Interviewer: The target is a plasmid stabilization protein from Nitrobacteraceae.

Target sequence: MKVRWSQSSLAELEAIFSYIHERNSAAAAAVVARVERLTSILADFPLAGHVTDEPKVRVLAVVRYPFRIFYTVDEAADEVVILHVRHSAQDETS

Starting binder sequence: MRRRRRRRRVLREAIRILEFLIRRLGPRRVYEAFNRYFREHGLEPPEKFIDDEEILVVIFINIFLGLPDDSLERLARWLRRLRAAA

Folding the sequences together gives this model.
Amino acid sequence: MKVRWSQSSLAELEAIFSYIHERNSAAAAAVVARVERLTSILADFPLAGHVTDEPKVRVLAVVRYPFRIFYTVDEAADEVVILHVRHSAQDETS
Amino acid sequence: MRRRRRRRRVLREAIRILEFLIRRLGPRRVYEAFNRYFREHGLEPPEKFIDDEEILVVIFINIFLGLPDDSLERLARWLRRLRAAA
Repeated sequence: MKVRWSQSSLAELEAIFSYIHERNSAAAAAVVARVERLTSILADFPLAGHVTDEPKVRVLAVVRYPFRIFYTVDEAADEVVILHVRHSAQDETS
Repeated sequence: MRRRRRRRRVLREAIRILEFLIRRLGPRRVYEAFNRYFREHGLEPPEKFIDDEEILVVIFINIFLGLPDDSLERLARWLRRLRAAA
């Protein structure tokens, strides 16, 4: 499968990069590289994340970094679509 | 409330054992053991081995996160037995 990023997910990743980069440029690059590597794995393992309450939406915990990748599998287009990259703190509030 | 605390404790223990087993036995042997376990219990295993320990751990942790409490507790008991045999 191909991996496609929604406009929202790209903006969110860029915001995460900018926030961390202000404090530590090497750490910011490491987080982005980790997220990109995990999303590329979804092309071969689209079911690696677990299902959510939202239909067709899956979530992959990045582990060691406090982020989660939300995605859907678009079988008709043979694509994994990255919908969001979000900070894990939202899970504790919901 | 007590179920959420128990689930978190069981999950943390399962992750610690997973990491230990990968260091002790190597990622391929752990992957093969998990595949047998998952097939025996009607769970969907990863179809391919990934020769990257960090990624393999992430995949298995995400599987644990998605398991119902009973399945997670059974898995944790199996992991303890596998650790004892390693």

Designer: Every structure and outcome here is a model's prediction, not an experimental finding.

Interviewer: The first round makes P46D and D52P in the binder. What happens?

Designer: The pair is computed to be unfavorable, so the starting design remains the parent, the one we build on. Binder Pro46 grazes target Phe45, and binder Asp52, in the same loop, forms a salt bridge with target Arg37. The variant cannot be placed reliably. Losing that bridge or moving a rigid proline along the loop could be responsible.

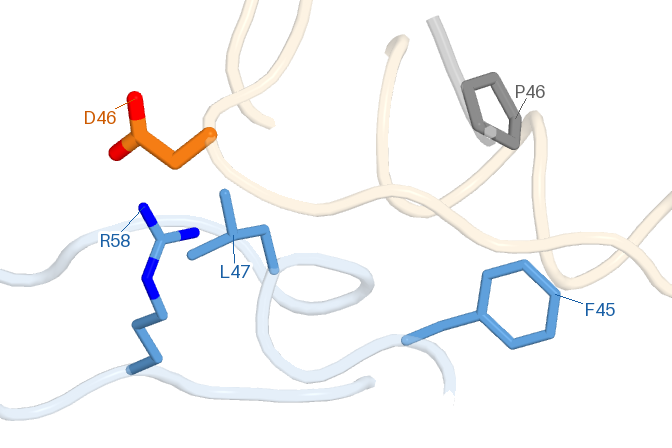
P46D overlaid on the parent's pose near target Phe45, Leu47 and Arg58, with the old side chain gray, the new one orange and target residues blue. These views use one predicted model apiece and draw its polar contacts as dashes; the text follows the consensus of the predictions, so the two can differ.

Interviewer: What about E44A?

Designer: It is computed to be neutral, and the parent stays. Neither glutamate nor alanine at this binder loop position keeps in contact with the target, which may be why the charge seems dispensable.

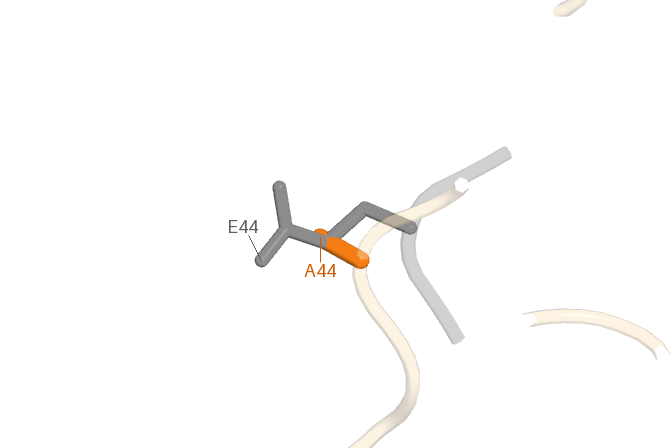
E44A, with no target residue near enough to draw.

Interviewer: And L11A, in the binder's first helix?

Designer: That change is computed to be unfavorable and is dropped. Leu11 has no consistent target contact, yet alanine leaves the binding mode uncertain. The contacts don't explain this, though leucine may support the binder's own fold.

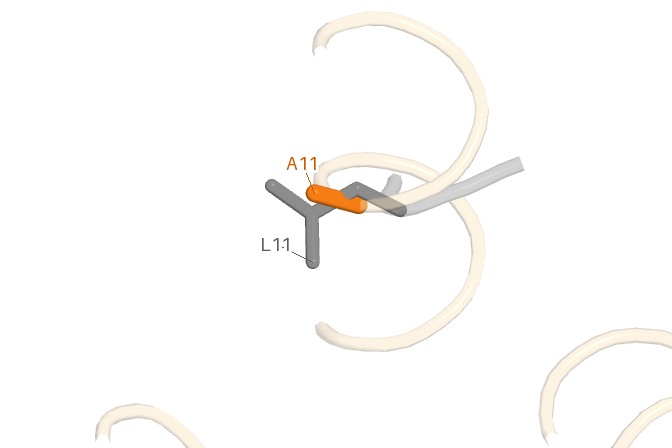
L11A, with no target residue within drawing range.

Interviewer: How do E19L, I55L and I59F fare together?

Designer: They are computed to be unfavorable, so none is kept. In the binder's third helix, Ile55 rests against target Arg37 and Ile41, and Ile59 also meets Ile41. Binder Glu19, in the first helix, has no stable partner on the target. Reshaping both isoleucines might spoil the fit, but the variant has no dependable pose, and no single change can be blamed.

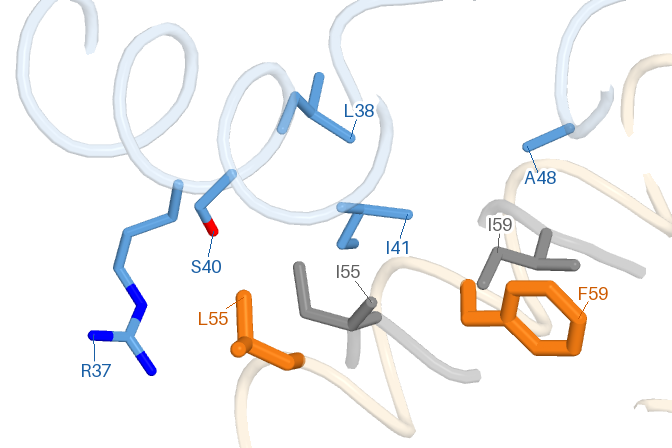
I55L and I59F near target Arg37, Leu38 and Ile41.

Interviewer: What comes of I50V with E54Q?

Designer: This round is computed to be unfavorable, leaving the parent in place. Binder Ile50 lies against Phe45 in a target loop, while binder Glu54 leans on target Arg34 and forms salt bridges with it and Arg37. The variant's placement is uncertain. Glutamine removes a charge suited to those arginines, and valine offers less hydrophobic surface, so either could contribute.

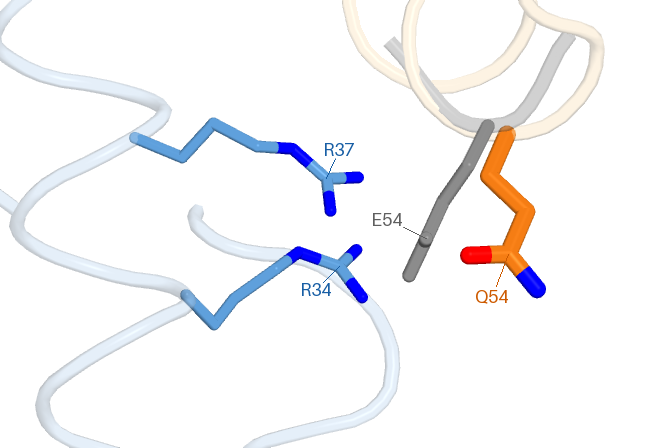
E54Q overlaid on the parent's pose beside target Arg34 and Arg37.

Interviewer: And V58F with L65T?

Designer: The combination is computed to be unfavorable and is set aside. Along the binder's third helix, Val58 fits against target Leu38 and Val63, and Leu65 meets target His50. No convincing complex emerges afterward. Phenylalanine may crowd the hydrophobic patch, or the short, polar threonine may replace leucine poorly.

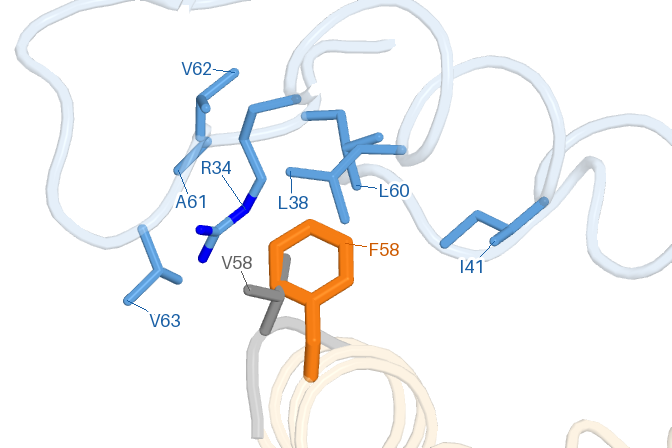
V58F among target Leu38, Ile41, Leu60 and Val63.

Interviewer: What do K48R, E54D and I61V do?

Designer: The trio is computed to be favorable and becomes the parent. Binder Arg48 retains lysine's salt bridge to target Asp44 and its contact with Phe45. Binder Val61 still touches target Val63. Binder Asp54 gives up glutamate's packing against target Arg34, but keeps both salt bridges and adds one to target Arg64. Binder Val58 also gains target Leu60.

The shorter acid may sit better among the arginines, though the credit belongs to the changes as a group.

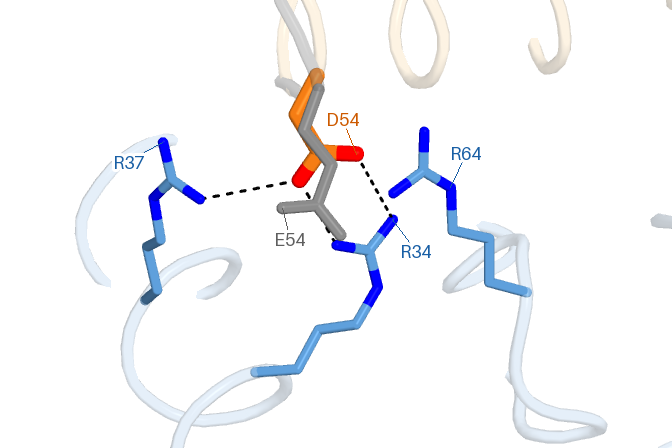
E54D with target Arg34, Arg37 and Arg64.

Interviewer: How does I59L with L79A compare with that parent?

Designer: Together they are computed to be favorable, and both carry forward. Binder Ile59 touches target Phe45 in this parent, and leucine does likewise. Position 79, in the binder's fourth helix, has no lasting target contact either way. The contacts leave the gain unexplained.

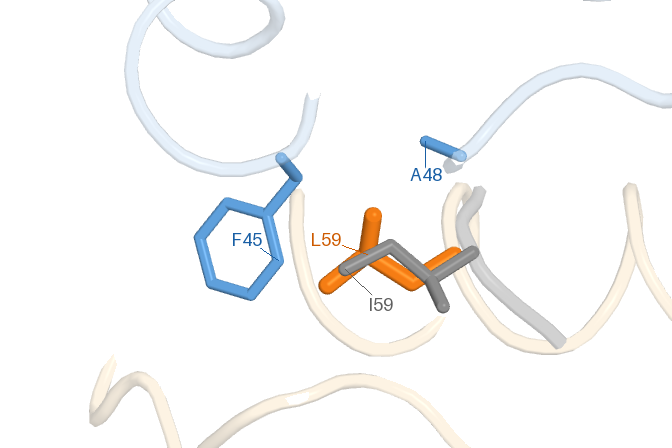
I59L beside target Phe45 and Ala48.

Interviewer: What about D52R and I55M?

Designer: They are computed to be strongly unfavorable and are discarded. Binder Asp52 pairs with target Arg37, while binder Ile55 sits against that arginine and target Ile41. The variant has no trustworthy pose. Putting a positive charge opposite Arg37 plausibly causes repulsion, although flexible methionine could also weaken the packing.

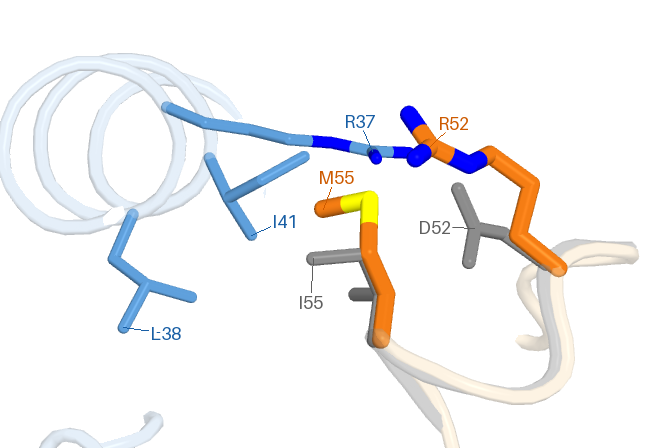
I55M and D52R overlaid on the parent's pose near target Arg37, Leu38 and Ile41.

Interviewer: And I55V alone?

Designer: By itself it is computed to be unfavorable, so isoleucine stays. Valine keeps the contact with target Ile41 but loses the one with Arg37. Isoleucine's extra carbon seems to provide the reach to span both residues on the target helix.

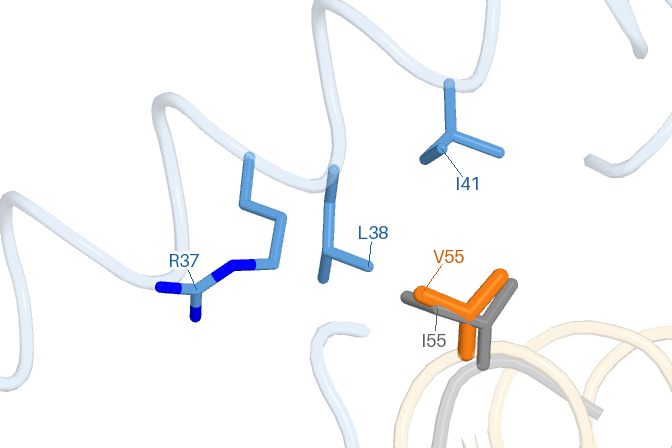
I55V facing target Arg37, Leu38 and Ile41.

Interviewer: What happens with V58F and G66H?

Designer: That pairing is computed to be strongly unfavorable and is not kept. Binder Val58 nestles among target Leu38, Leu60 and Val63, while binder Gly66 only brushes target His50. With both enlarged, the binder has no reliable placement. Both rounds containing V58F fare poorly, which suggests crowding, but neither isolates it.

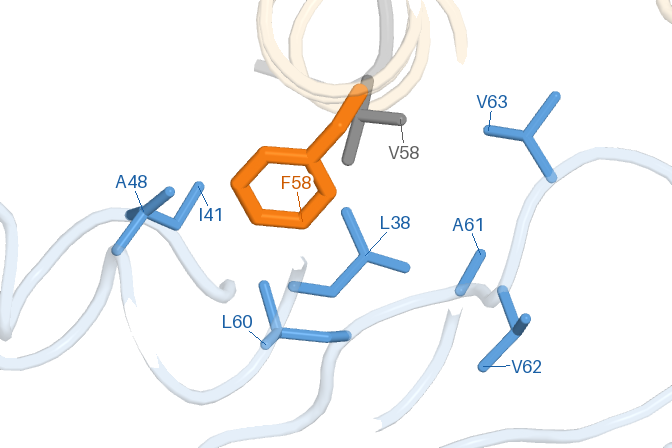
V58F near target Leu38, Leu60, Ala61 and Val63.

Interviewer: How does L11F do?

Designer: The change is computed to be unfavorable, and leucine remains. Neither side chain steadily touches the target. Elsewhere, binder Pro46 gains contact with target Phe45, and binder Ile55 with target Leu38, which doesn't account for the decline. Since both smaller and larger replacements do worse, leucine may fit the binder's own packing best.

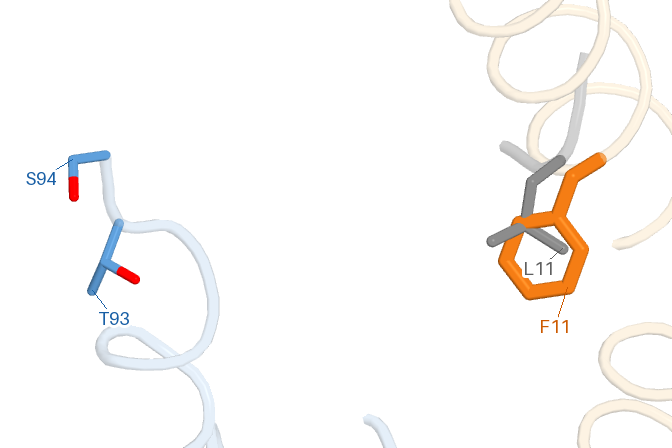
L11F near target Thr93 and Ser94.

Interviewer: And V57F?

Designer: This one is computed to be favorable and gives the new parent. Val57, in the binder's third helix, makes no regular target contact, whereas phenylalanine reaches Val63 and Arg64 in a target loop. The gain belongs to this change alone, probably because the ring covers the valine and the arginine's hydrocarbon stem.

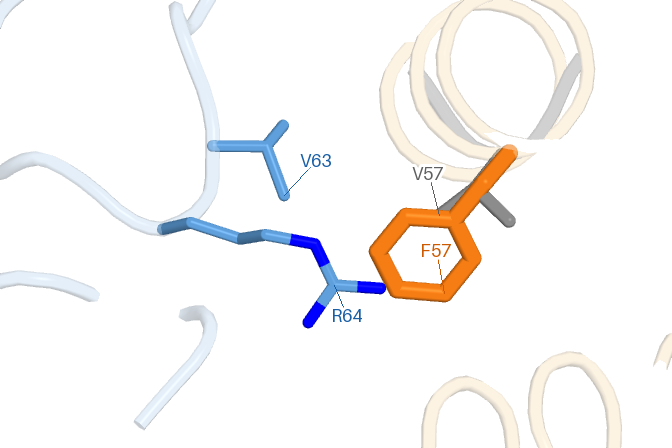
V57F beside target Val63 and Arg64.

Interviewer: What results from R48T, V58W and N62L?

Designer: The set is computed to be highly unfavorable, so the parent stands. Binder Arg48 engages target Asp44 and Phe45, and binder Val58 meets target Leu38 and Val63. Binder Asn62 lies against target Leu60 and Ala61, hydrogen bonding to the latter's backbone.

The variant's pose is unresolved. Threonine cannot keep the salt bridge, tryptophan may be too bulky, and leucine's side chain cannot hydrogen bond. Any of these could matter.

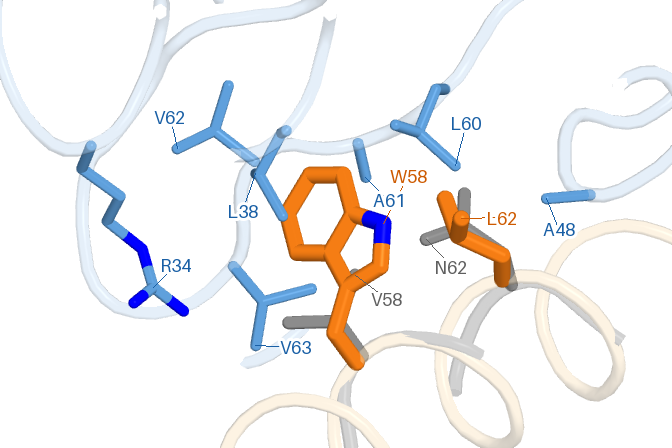
V58W and N62L overlaid on the parent's pose near target Leu38, Leu60, Ala61 and Val63.

Interviewer: What about F49P with I55V?

Designer: These are computed to be strongly unfavorable, and neither is retained. Binder Val55 again touches target Ile41 without reaching Arg37. Binder position 49 has no steady target partner before or after, but neighboring Ile50 loses target Phe45. The drop exceeds that of I55V on the earlier parent, suggesting that proline distorts the binder's loop.

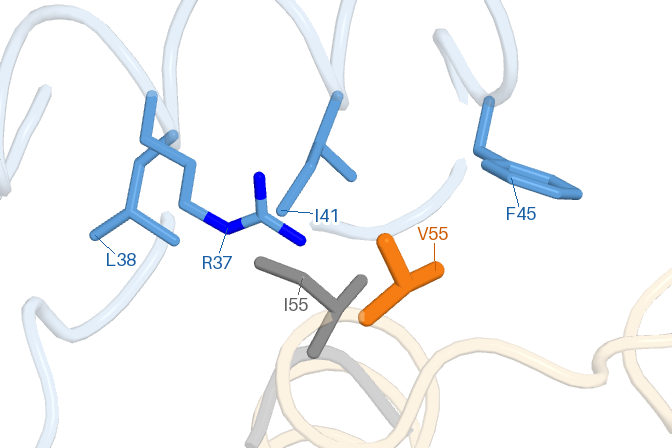
I55V with target Arg37, Leu38, Ile41 and Phe45.

Interviewer: And R2S with I50T?

Designer: The effect is computed to be neutral, so the parent is unchanged. Position 2, in the binder's first helix, holds no target contact in either form. Binder Thr50 meets target Phe45 as isoleucine does, and binder Leu59 picks up target Ala48. Threonine's similar branching may preserve enough of the fit.

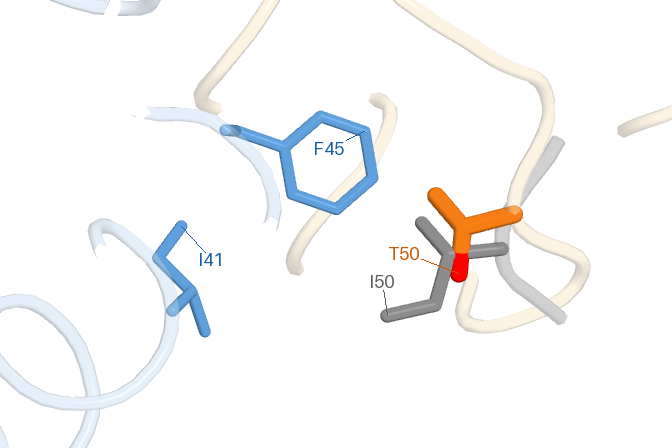
I50T near target Ile41 and Phe45.

Interviewer: How about I50T with V61S?

Designer: This version is computed to be unfavorable and is dropped. Binder Thr50 keeps target Phe45, but Ser61 only skims target Val63, where valine sits snugly. Binder Asp54, Ile55 and Val58 lose target Arg64, Arg37 and Val63, respectively, while binder Ile55, Val58 and Leu59 gain target Phe45, Leu60 and Ala48.

Since I50T is tolerated alongside R2S, the likelier cause is a small, polar serine facing a hydrophobic spot.

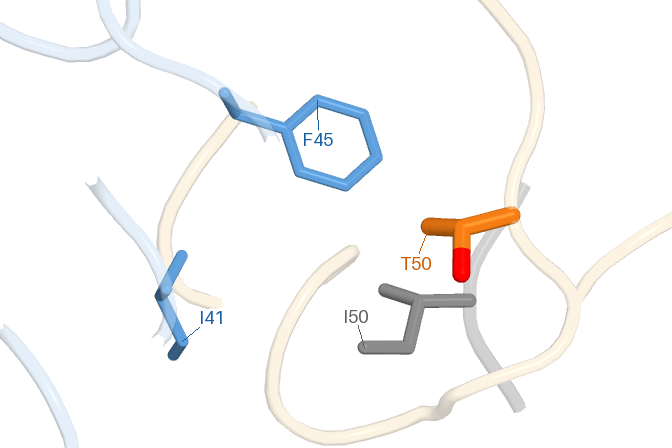
I50T alongside target Ile41 and Phe45.

Interviewer: What do R12L and G66Y bring?

Designer: They are computed to be roughly neutral and are not adopted. Position 12, in the binder's first helix, has no persistent target contact with either residue. Binder Tyr66 rests on target His50, which glycine hardly reaches, but the added contact brings no evident net benefit.

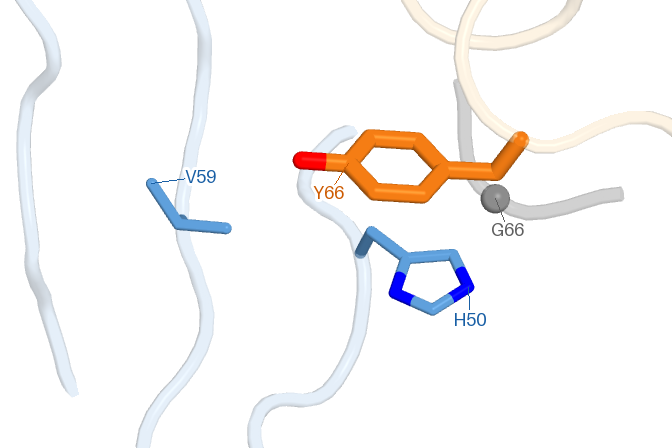
G66Y near target His50 and Val59.

Interviewer: And D54G with L65A?

Designer: The two are computed to be strongly unfavorable, so the parent holds. In it, binder Asp54 bridges to target Arg34 and Arg64, and binder Leu65 lies against target Glu92. The variant cannot be positioned with confidence. Glycine removes the charge and may loosen the helix, while alanine lacks leucine's reach. Their effects cannot be separated.

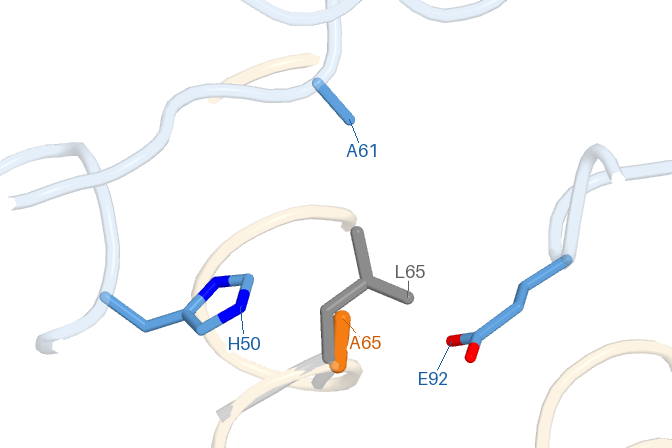
L65A overlaid on the parent's pose near target His50, Ala61 and Glu92.

Interviewer: Which design comes out best overall?

Designer: The one carrying K48R, E54D, V57F, I59L, I61V and L79A. It is computed to be far more favorable than the start, with a confidently predicted interface.

Final binder sequence: MRRRRRRRRVLREAIRILEFLIRRLGPRRVYEAFNRYFREHGLEPPERFIDDEDILFVLFVNIFLGLPDDSLERLARWARRLRAAA

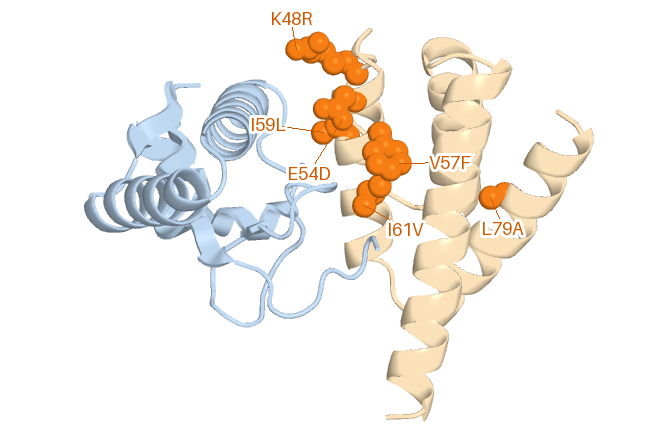
The final complex, with the target pale blue, the binder pale orange and side chains that differ from the start as orange spheres.

Interviewer: What does this target want from a binder?

Designer: The predictions favor a third helix with closely sized hydrophobic side chains. Binder Ile55 spans target Arg37 and Ile41, Val58 meets target Leu38 and Val63, and Val61 shares that valine. Binder Leu59 and Leu65 reach target Phe45 and Glu92, respectively. The clearest individual gain is aromatic Phe57 against target Val63 and Arg64. Binder Asn62 adds a hydrogen bond to the backbone of target Ala61.

Around that patch, they favor complementary charges: binder Asp52 opposite target Arg37, Asp54 between target Arg34 and Arg64, and Arg48 opposite target Asp44. Binder position 50 appears to accept isoleucine or threonine against target Phe45. In the final model, binder Glu19 also pairs with target Arg64, and Leu11 touches target Glu92.

Single changes argue against shortening binder Ile55 or replacing Leu11 with alanine or phenylalanine. Less directly, combined changes argue against removing the binder's acids at 52 and 54, placing a large ring at 58, making 61 small and polar, shrinking Leu65, or putting proline at 49.